# A helical minibinder for an Oceanobacillus DnaA N-terminal domain-containing protein

The covered surface of the target, a DnaA N-terminal domain-containing protein from Oceanobacillus, comprised an aromatic patch, a neighbouring loop and a long helical stretch of aliphatic and charged side chains. A 79-residue minibinder lay across it with two helices. All structures and outcomes here came from computation, not experiment.

Target sequence: MGIWQKVLEKISYQISKPSFDTWFKKTTAEFVEDALTVYSSSEFTIDWLKEKYSTLIAESVKEVTGEDYSIHFEVTEENEKLASIFPNAYFESSPNDTDSISRLERKIDRLEQKIQQLINVKRLDERAEQLEERISKLEEKVK

Starting binder: SGETRAERRARLERELAEKEIIRKQRERELDLIEAMLNEIEADPGTSPGEIRAFIRFARKVIREAFRLSAEMRAILAQL

Folding the sequences together gives this model.
Amino acid sequence: MGIWQKVLEKISYQISKPSFDTWFKKTTAEFVEDALTVYSSSEFTIDWLKEKYSTLIAESVKEVTGEDYSIHFEVTEENEKLASIFPNAYFESSPNDTDSISRLERKIDRLEQKIQQLINVKRLDERAEQLEERISKLEEKVK
Amino acid sequence: SGETRAERRARLERELAEKEIIRKQRERELDLIEAMLNEIEADPGTSPGEIRAFIRFARKVIREAFRLSAEMRAILAQL
Repeated sequence: MGIWQKVLEKISYQISKPSFDTWFKKTTAEFVEDALTVYSSSEFTIDWLKEKYSTLIAESVKEVTGEDYSIHFEVTEENEKLASIFPNAYFESSPNDTDSISRLERKIDRLEQKIQQLINVKRLDERAEQLEERISKLEEKVK
Repeated sequence: SGETRAERRARLERELAEKEIIRKQRERELDLIEAMLNEIEADPGTSPGEIRAFIRFARKVIREAFRLSAEMRAILAQL
């Protein structure tokens, strides 16, 4: 078990599971000499860790290692695998005995794919709108 | 241009696939924003400065989500 995983385990006992899963679960870290650099793919997560959890991180690192480390935060580029990008590149090359039926089936498949993508895009919009409403209410409180 | 109908469809499908990766990333970012909203709403001690910083970054993500949605709808309308 790596040092950062031991640190994460200690942090997991200090905060709620939802908070740990949100802010810490997908982080990585690099220890070099007397410095620790914490990485996340989200600039937002990094800023929040720095503002809210920097003390907790430093204390947990000291408990695990016995040493005081300088804590640094960096955003790292997230790379997703491209294997899921072209799902419609695969299809059967052997149409059944009626070419007109096969053409209709392919057209129906394309329409179903388009509909699913429109649903996914609409969901993203709806989530963004709902969060904007909550943010606006929060902004009113902070005048 | 000299682009065939088949070539145009392939280009649009490739563009849409690239944006689908980004859409999944935007969904994860909205998950983070939602979790932070829940945390801030549950903690009356969150400072106004922390809240303003959160609002600034959250709105950037939300604007990017709307932009992506519009771009994907425009591609889908052409397919």

Each mutant was built on, and compared with, the best design so far, called the template. Replaced residues belong to the binder and their contact partners to the target.

## The aromatic patch and helical stretch

In p.Met36Ala, the outgoing methionine had rested on Trp23, Phe44 and Trp48. Predicted affinity rose, and this mutant became the template. Alanine still reached Trp23 and Phe44, while the binder's Leu32 and Ile33 gained contact with Phe44. A small nonpolar side chain probably let the helix settle closer.

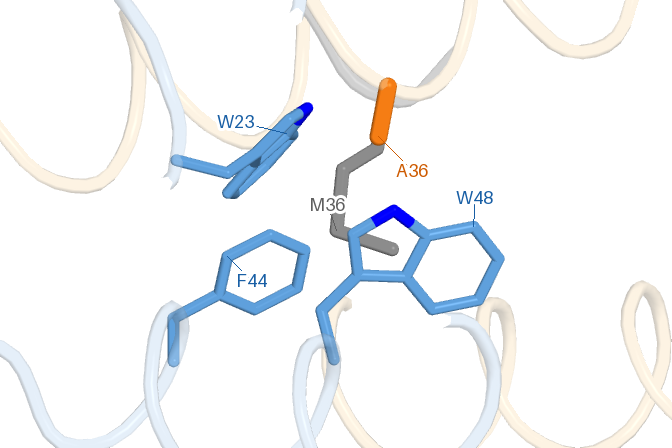
p.Met36Ala beside target Trp23, Phe44 and Trp48, with the old side chain gray, the new one orange and target residues blue. These views use one predicted model apiece and draw its polar contacts as dashes; only those that persist from model to model count as bonds in the text.

p.Leu30Gly + p.Leu32Ile + p.Leu76Gln replaced leucines lying against Arg127, Ala128 and Leu131; Trp23 and Phe44; and Lys114, Gln117 and Leu118, respectively. Modelled association was strongly disfavored. Ile32 kept both partners, but Gly30 held only a backbone hydrogen bond to Arg127, and Gln76 only Leu118. Lost nonpolar cover, and glycine's tendency to loosen helices, were plausible causes.

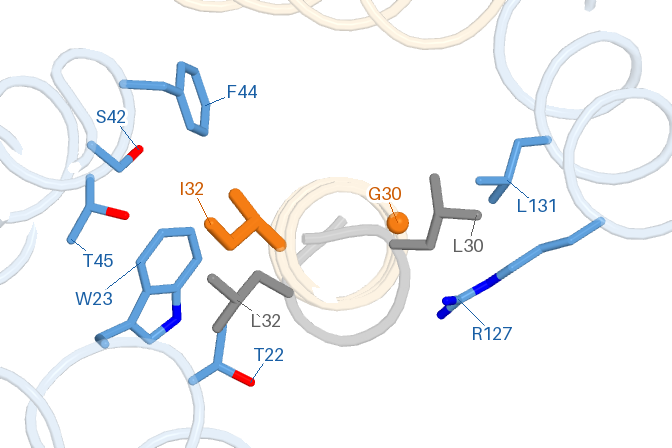
p.Leu32Ile and p.Leu30Gly with target Trp23, Phe44, Arg127 and Leu131.

p.Arg28Ser + p.Ala36Asp + p.Leu76Trp altered an arginine paired with Glu78 and Glu80, the alanine on the aromatic patch, and the leucine by Lys114. It was predicted to reduce affinity. The binder shifted, Ser28 and Asp36 found no stable partners, and Trp76 touched only Lys114. A carboxylate probably suited the aromatic patch poorly.

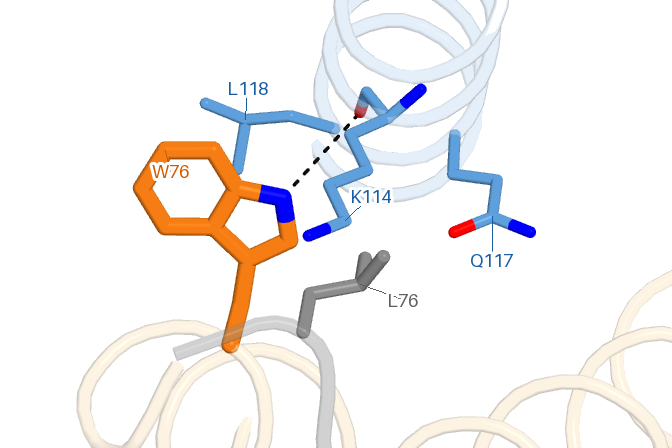
p.Leu76Trp with target Lys114, Gln117 and Leu118.

## The polar margins and neighbouring contacts

Before p.Arg23Glu + p.Arg28Asn + p.Lys60Arg, Arg23 leaned on Asn120, Arg28 paired with Glu78 and Glu80, and Lys60 with Glu43. The mutant kept its predicted affinity, and the template stayed. Glu23 made only glancing contacts and Asn28 none that persisted, but Arg60 bridged both Glu43 and Asp47, perhaps compensating.

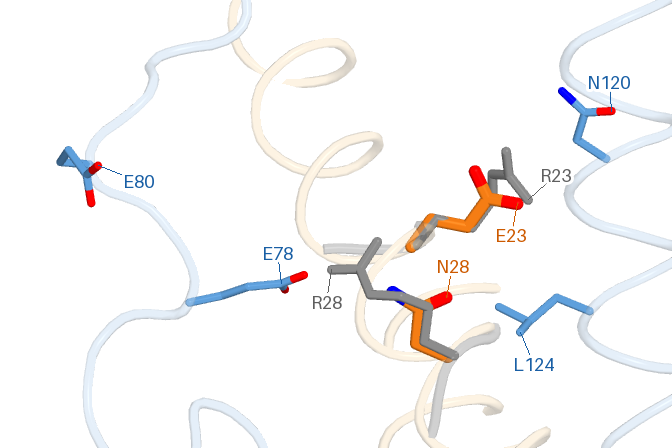
p.Arg23Glu and p.Arg28Asn with target Glu78, Glu80, Asn120 and Leu124.

Through p.Ala35His + p.Ala36Ser + p.Leu76Phe, the binder changed where it had grazed Thr22, met Trp23 and Phe44, and held Lys114, Gln117 and Leu118. Its computed affinity fell. His35 reached Pro18, Thr22 and Trp23, but Ser36 only skimmed the aromatics and Phe76 lost Lys114, including the backbone hydrogen bond. Polarity at 36 or bulk at 76 may again have been costly.

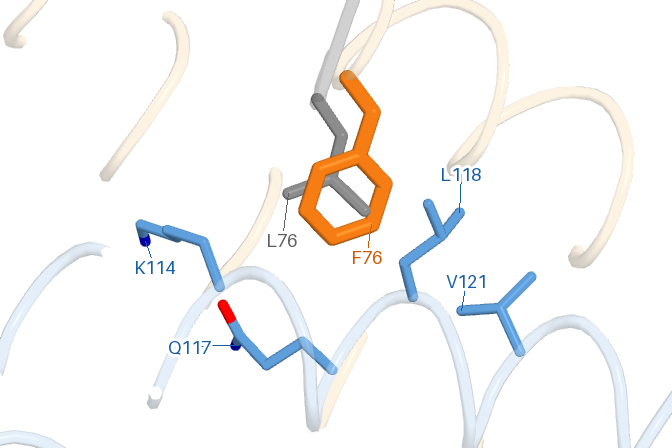
p.Leu76Phe with target Lys114, Gln117, Leu118 and Val121.

In p.Ala10Asn + p.Glu29Phe + p.Asn38Asp, Ala10 had no lasting partner, Glu29 had brushed Ser42, Glu43 and Phe44, and Asn38 had hydrogen-bonded to Arg134. Predicted affinity dropped. Asn10 stayed free and Phe29 lay against polar Ser42. Asp38 formed a salt bridge with Arg134 while the binder's Glu34 lost its own, suggesting an exchange rather than a gain.

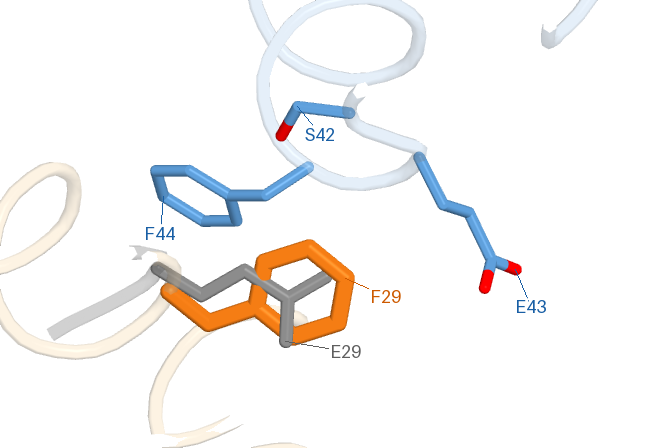
p.Glu29Phe with target Ser42, Glu43 and Phe44.

p.Gly2Glu + p.Arg28Lys + p.Lys60Tyr changed a free loop glycine and the partners of Glu78/Glu80 and Glu43. Association was disfavored in the model. Lys28 scarcely reached Glu78, and Glu2 and Tyr60 held nothing. Both acidic sites lost their salt bridges, this time without compensation, which likely mattered.

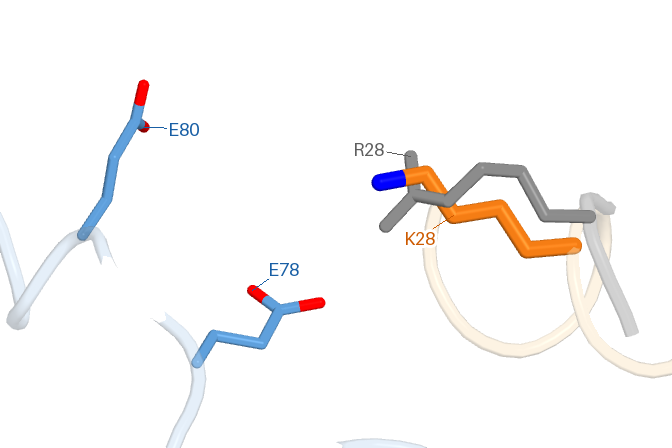
p.Arg28Lys with target Glu78 and Glu80.

p.Glu20Asp + p.Glu29Asp + p.Ile33Val shortened an unengaged glutamate, the glutamate near Ser42, and an isoleucine between Phe44 and Leu131. It was predicted to enhance affinity, and all three replacements entered the template. Asp20 hydrogen-bonded to Gln117, Asp29 grazed Ser42, and Val33 kept both partners. The new bond or a less crowded fit may have helped, though neither was tested alone.

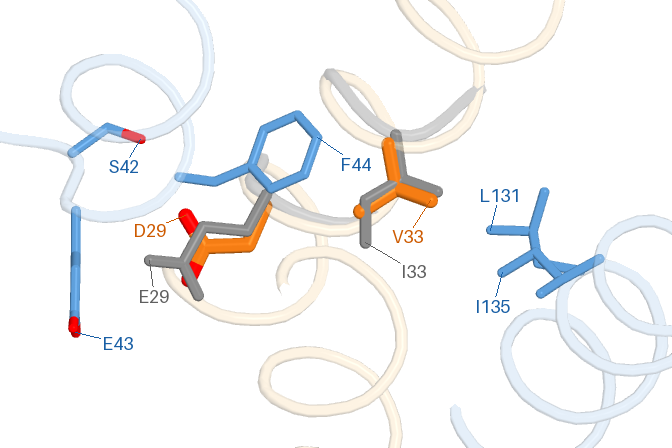
p.Ile33Val and p.Glu29Asp with target Ser42, Phe44 and Leu131.

## The second binder helix and the central contacts

For p.Glu27Leu + p.Phe57Leu + p.Phe66His, Glu27 had touched Leu124 and paired with Arg127, Phe57 had covered Phe44, Asp47 and Glu51, and Phe66 had covered Asp125, Ala128 and Glu129. Predicted affinity was retained, with no change of template. Leu27 lay on Leu124 and Arg127, Leu57 exchanged Glu51 for Trp48, and His66 hydrogen-bonded to Asp125. These trades apparently balanced.

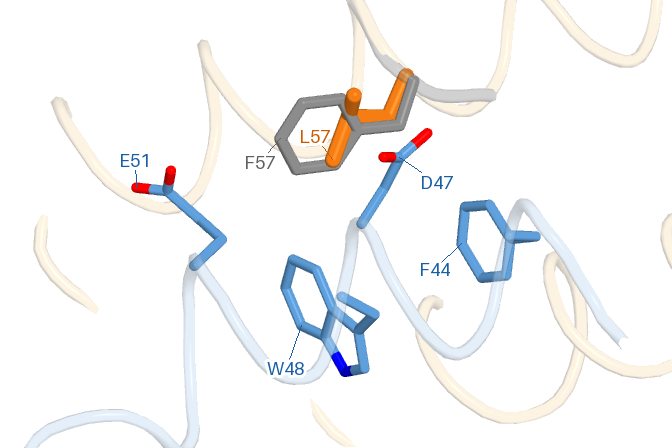
p.Phe57Leu with target Phe44, Asp47, Trp48 and Glu51.

The replacements p.Asp43Glu + p.Ile51Thr + p.Ile62Ser affected a loop aspartate paired with Lys52 and isoleucines on Leu138/Val142 and Leu131/Glu132. Computed affinity declined. The binder's Glu43 and Thr51 kept their partners, while Ser62 hydrogen-bonded to Glu132 but left Leu131. Hydroxyl groups probably covered this aliphatic strip less well.

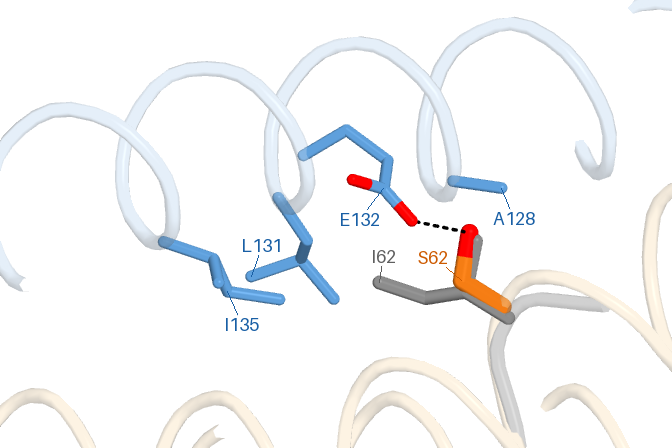
p.Ile62Ser with target Ala128, Leu131, Glu132 and Ile135.

In p.Ala35Ile + p.Glu50Leu + p.Phe57Val, Ala35 had grazed Thr22 and Trp23, Glu50 had paired with Lys52, and Phe57 had covered Phe44, Asp47 and Glu51. Predicted affinity rose, making this the template. Ile35 settled on Thr22, Leu50 spread over Trp48, Glu51 and Lys52, and Val57 kept Phe44 and Asp47. Added nonpolar contact around the patch seemingly outweighed the lost salt bridge, though the credit could not be divided.

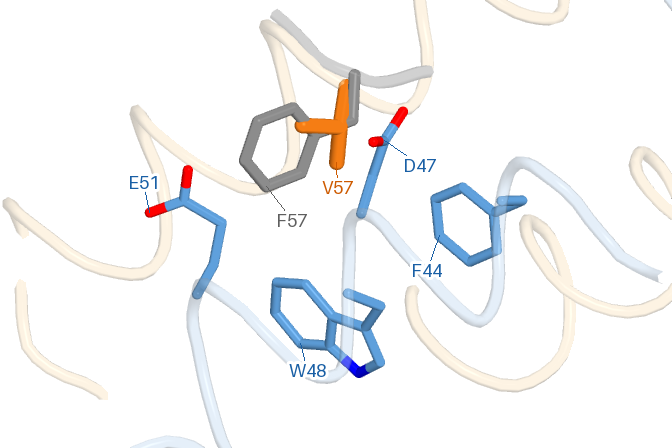
p.Phe57Val with target Phe44, Asp47, Trp48 and Glu51.

p.Glu18Trp + p.Glu27Gln + p.Phe54Trp changed contacts with Leu82 and Arg127, plus a phenylalanine spanning Phe44, Trp48, Ile135 and Leu138. Modelled association was heavily disfavored. Trp18 added Phe86, Gln27 traded Arg127 for Leu124, and Trp54 kept only Trp48. The larger ring probably no longer fitted between patch and helix.

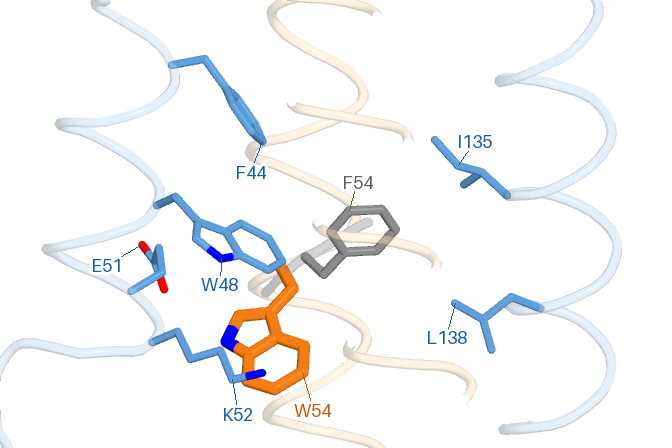
p.Phe54Trp with target Phe44, Trp48, Ile135 and Leu138.

p.Val33Ala + p.Glu39Val + p.Ala58Phe replaced the valine on Phe44 and Leu131, a glutamate bonded to Ser19, Trp23 and Lys52, and an alanine just reaching Phe44 and Ile135. It was predicted to reduce affinity sharply. Val39 lost every partner, and Ala33 lost Leu131, as did the binder's Leu30 and Glu34. Phe58 pressed on Phe44, Trp48 and Ile135, possibly wedging the surfaces apart.

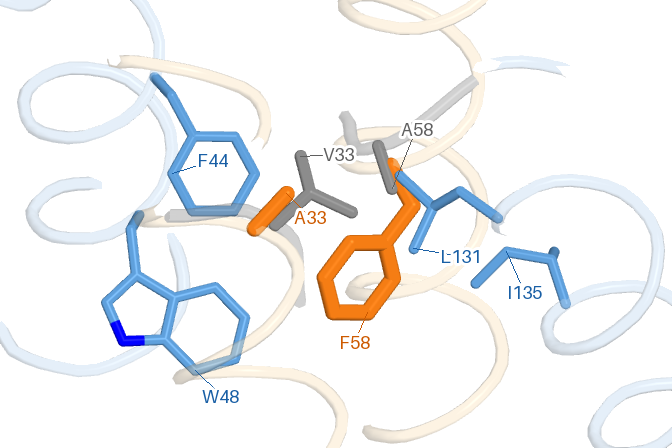
p.Val33Ala and p.Ala58Phe with target Phe44, Trp48, Leu131 and Ile135.

## The target loop and the interface flanks

The p.Gln25His mutant, replacing a glutamine that skimmed Glu78, kept its predicted affinity and was not carried forward. Histidine lay more fully against Glu78, but this peripheral contact apparently added little.

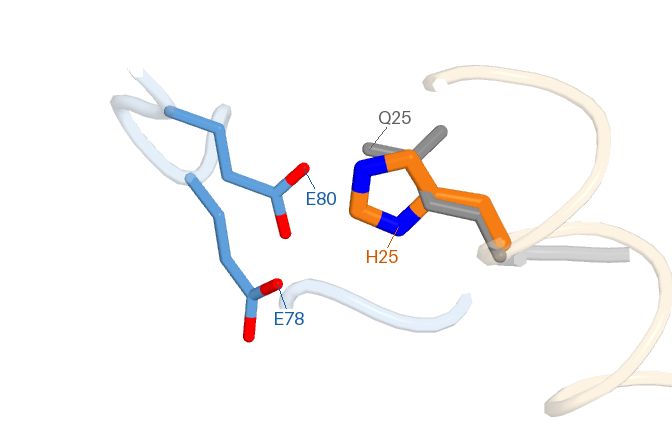
p.Gln25His with target Glu78 and Glu80.

With p.Ile21Lys + p.Leu32Ile + p.Asn38Val, the binder changed at contacts with Glu80/Leu82, Trp23/Phe44 and Arg134. Its computed affinity fell steeply. Lys21 had no stable partner, Ile32 left the aromatics for Thr22, and Val38 could not hydrogen-bond to Arg134. Other contacts with Leu82, Ile85 and Phe86 vanished too, suggesting a weakened hold on the loop.

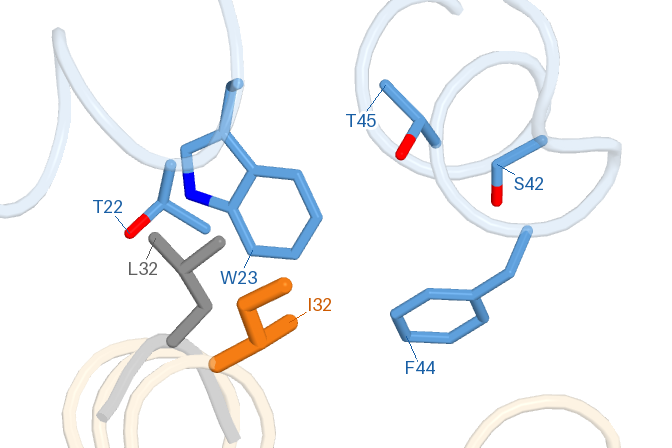
p.Leu32Ile with target Thr22, Trp23 and Phe44.

For p.Val57Leu + p.Phe66Gln + p.Ser69Ala, Val57 had met Phe44 and Asp47, Phe66 had covered Asp125, Ala128 and Glu129, and Ser69 had hydrogen-bonded to Asp125. Predicted affinity stayed level, so the template remained. Leu57 added Trp48, Gln66 kept only Ala128, and Ala69 lost the hydrogen bond. Positions 66 and 69 seemed fairly tolerant.

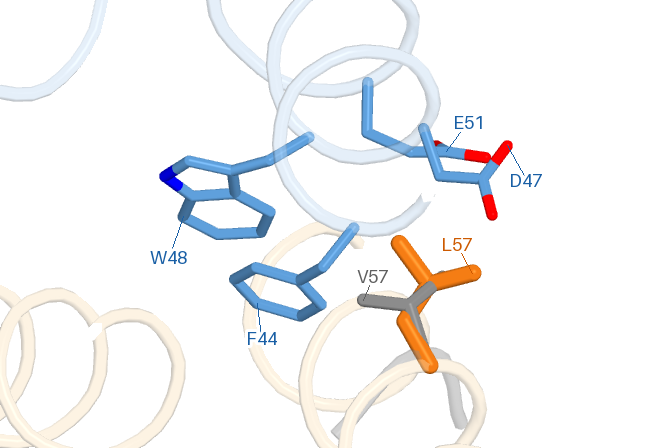
p.Val57Leu with target Phe44, Asp47 and Trp48.

In p.Glu13Tyr + p.Leu16Tyr + p.Glu64Lys, Glu13 had touched Phe86, Leu16 had touched Ile85 and Phe86, and Glu64 had sat near like-charged Glu43. Modelled association was on par with the template, which was kept. Tyr13 added Ala89, Tyr16 hydrogen-bonded to Gln117, and Lys64 paired with Glu43. The contacts did not explain the lack of gain.

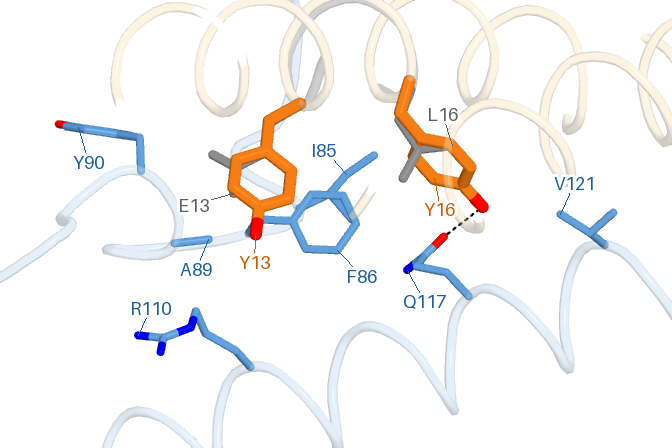
p.Leu16Tyr and p.Glu13Tyr with target Ile85, Phe86, Ala89 and Gln117.

## The whole interface

The best design carried p.Glu20Asp + p.Glu29Asp + p.Ile33Val + p.Ala35Ile + p.Met36Ala + p.Glu50Leu + p.Phe57Val. It was predicted to bind far better than the starting binder, with a confidently modelled interface.

Final binder: SGETRAERRARLERELAEKDIIRKQRERDLDLVEIALNEIEADPGTSPGLIRAFIRVARKVIREAFRLSAEMRAILAQL

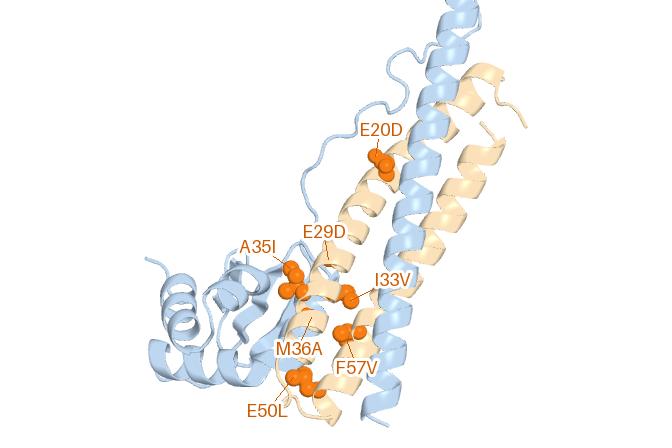
The final complex, with the target pale blue, the binder pale orange and side chains differing from the start as orange spheres.

The predictions favored closely fitted nonpolar side chains over the target's Trp23, Phe44 and Trp48: binder Leu32, Val33, a small Ala36, Phe54 and valine or leucine at 57, flanked by Ile35 and Leu50. They also favored aliphatic cover from binder Leu30, Ile51, Ile62 and Leu76 along the target's helical stretch, and Ile21 on its loop. Around this core, the preferred polar contacts were binder Glu39 with Ser19, Trp23 and Lys52, Asn38 with Arg134, and a positive charge at 60 facing Glu43 and Asp47.

Most evidence came from combined replacements, so individual effects remained inferences. With that caveat, the predictions favored avoiding polar groups at binder positions 36, 51 and 62, glycine at 30, lysine at 21, a ring larger than phenylalanine at 54, and aromatic bulk at 58 or 76.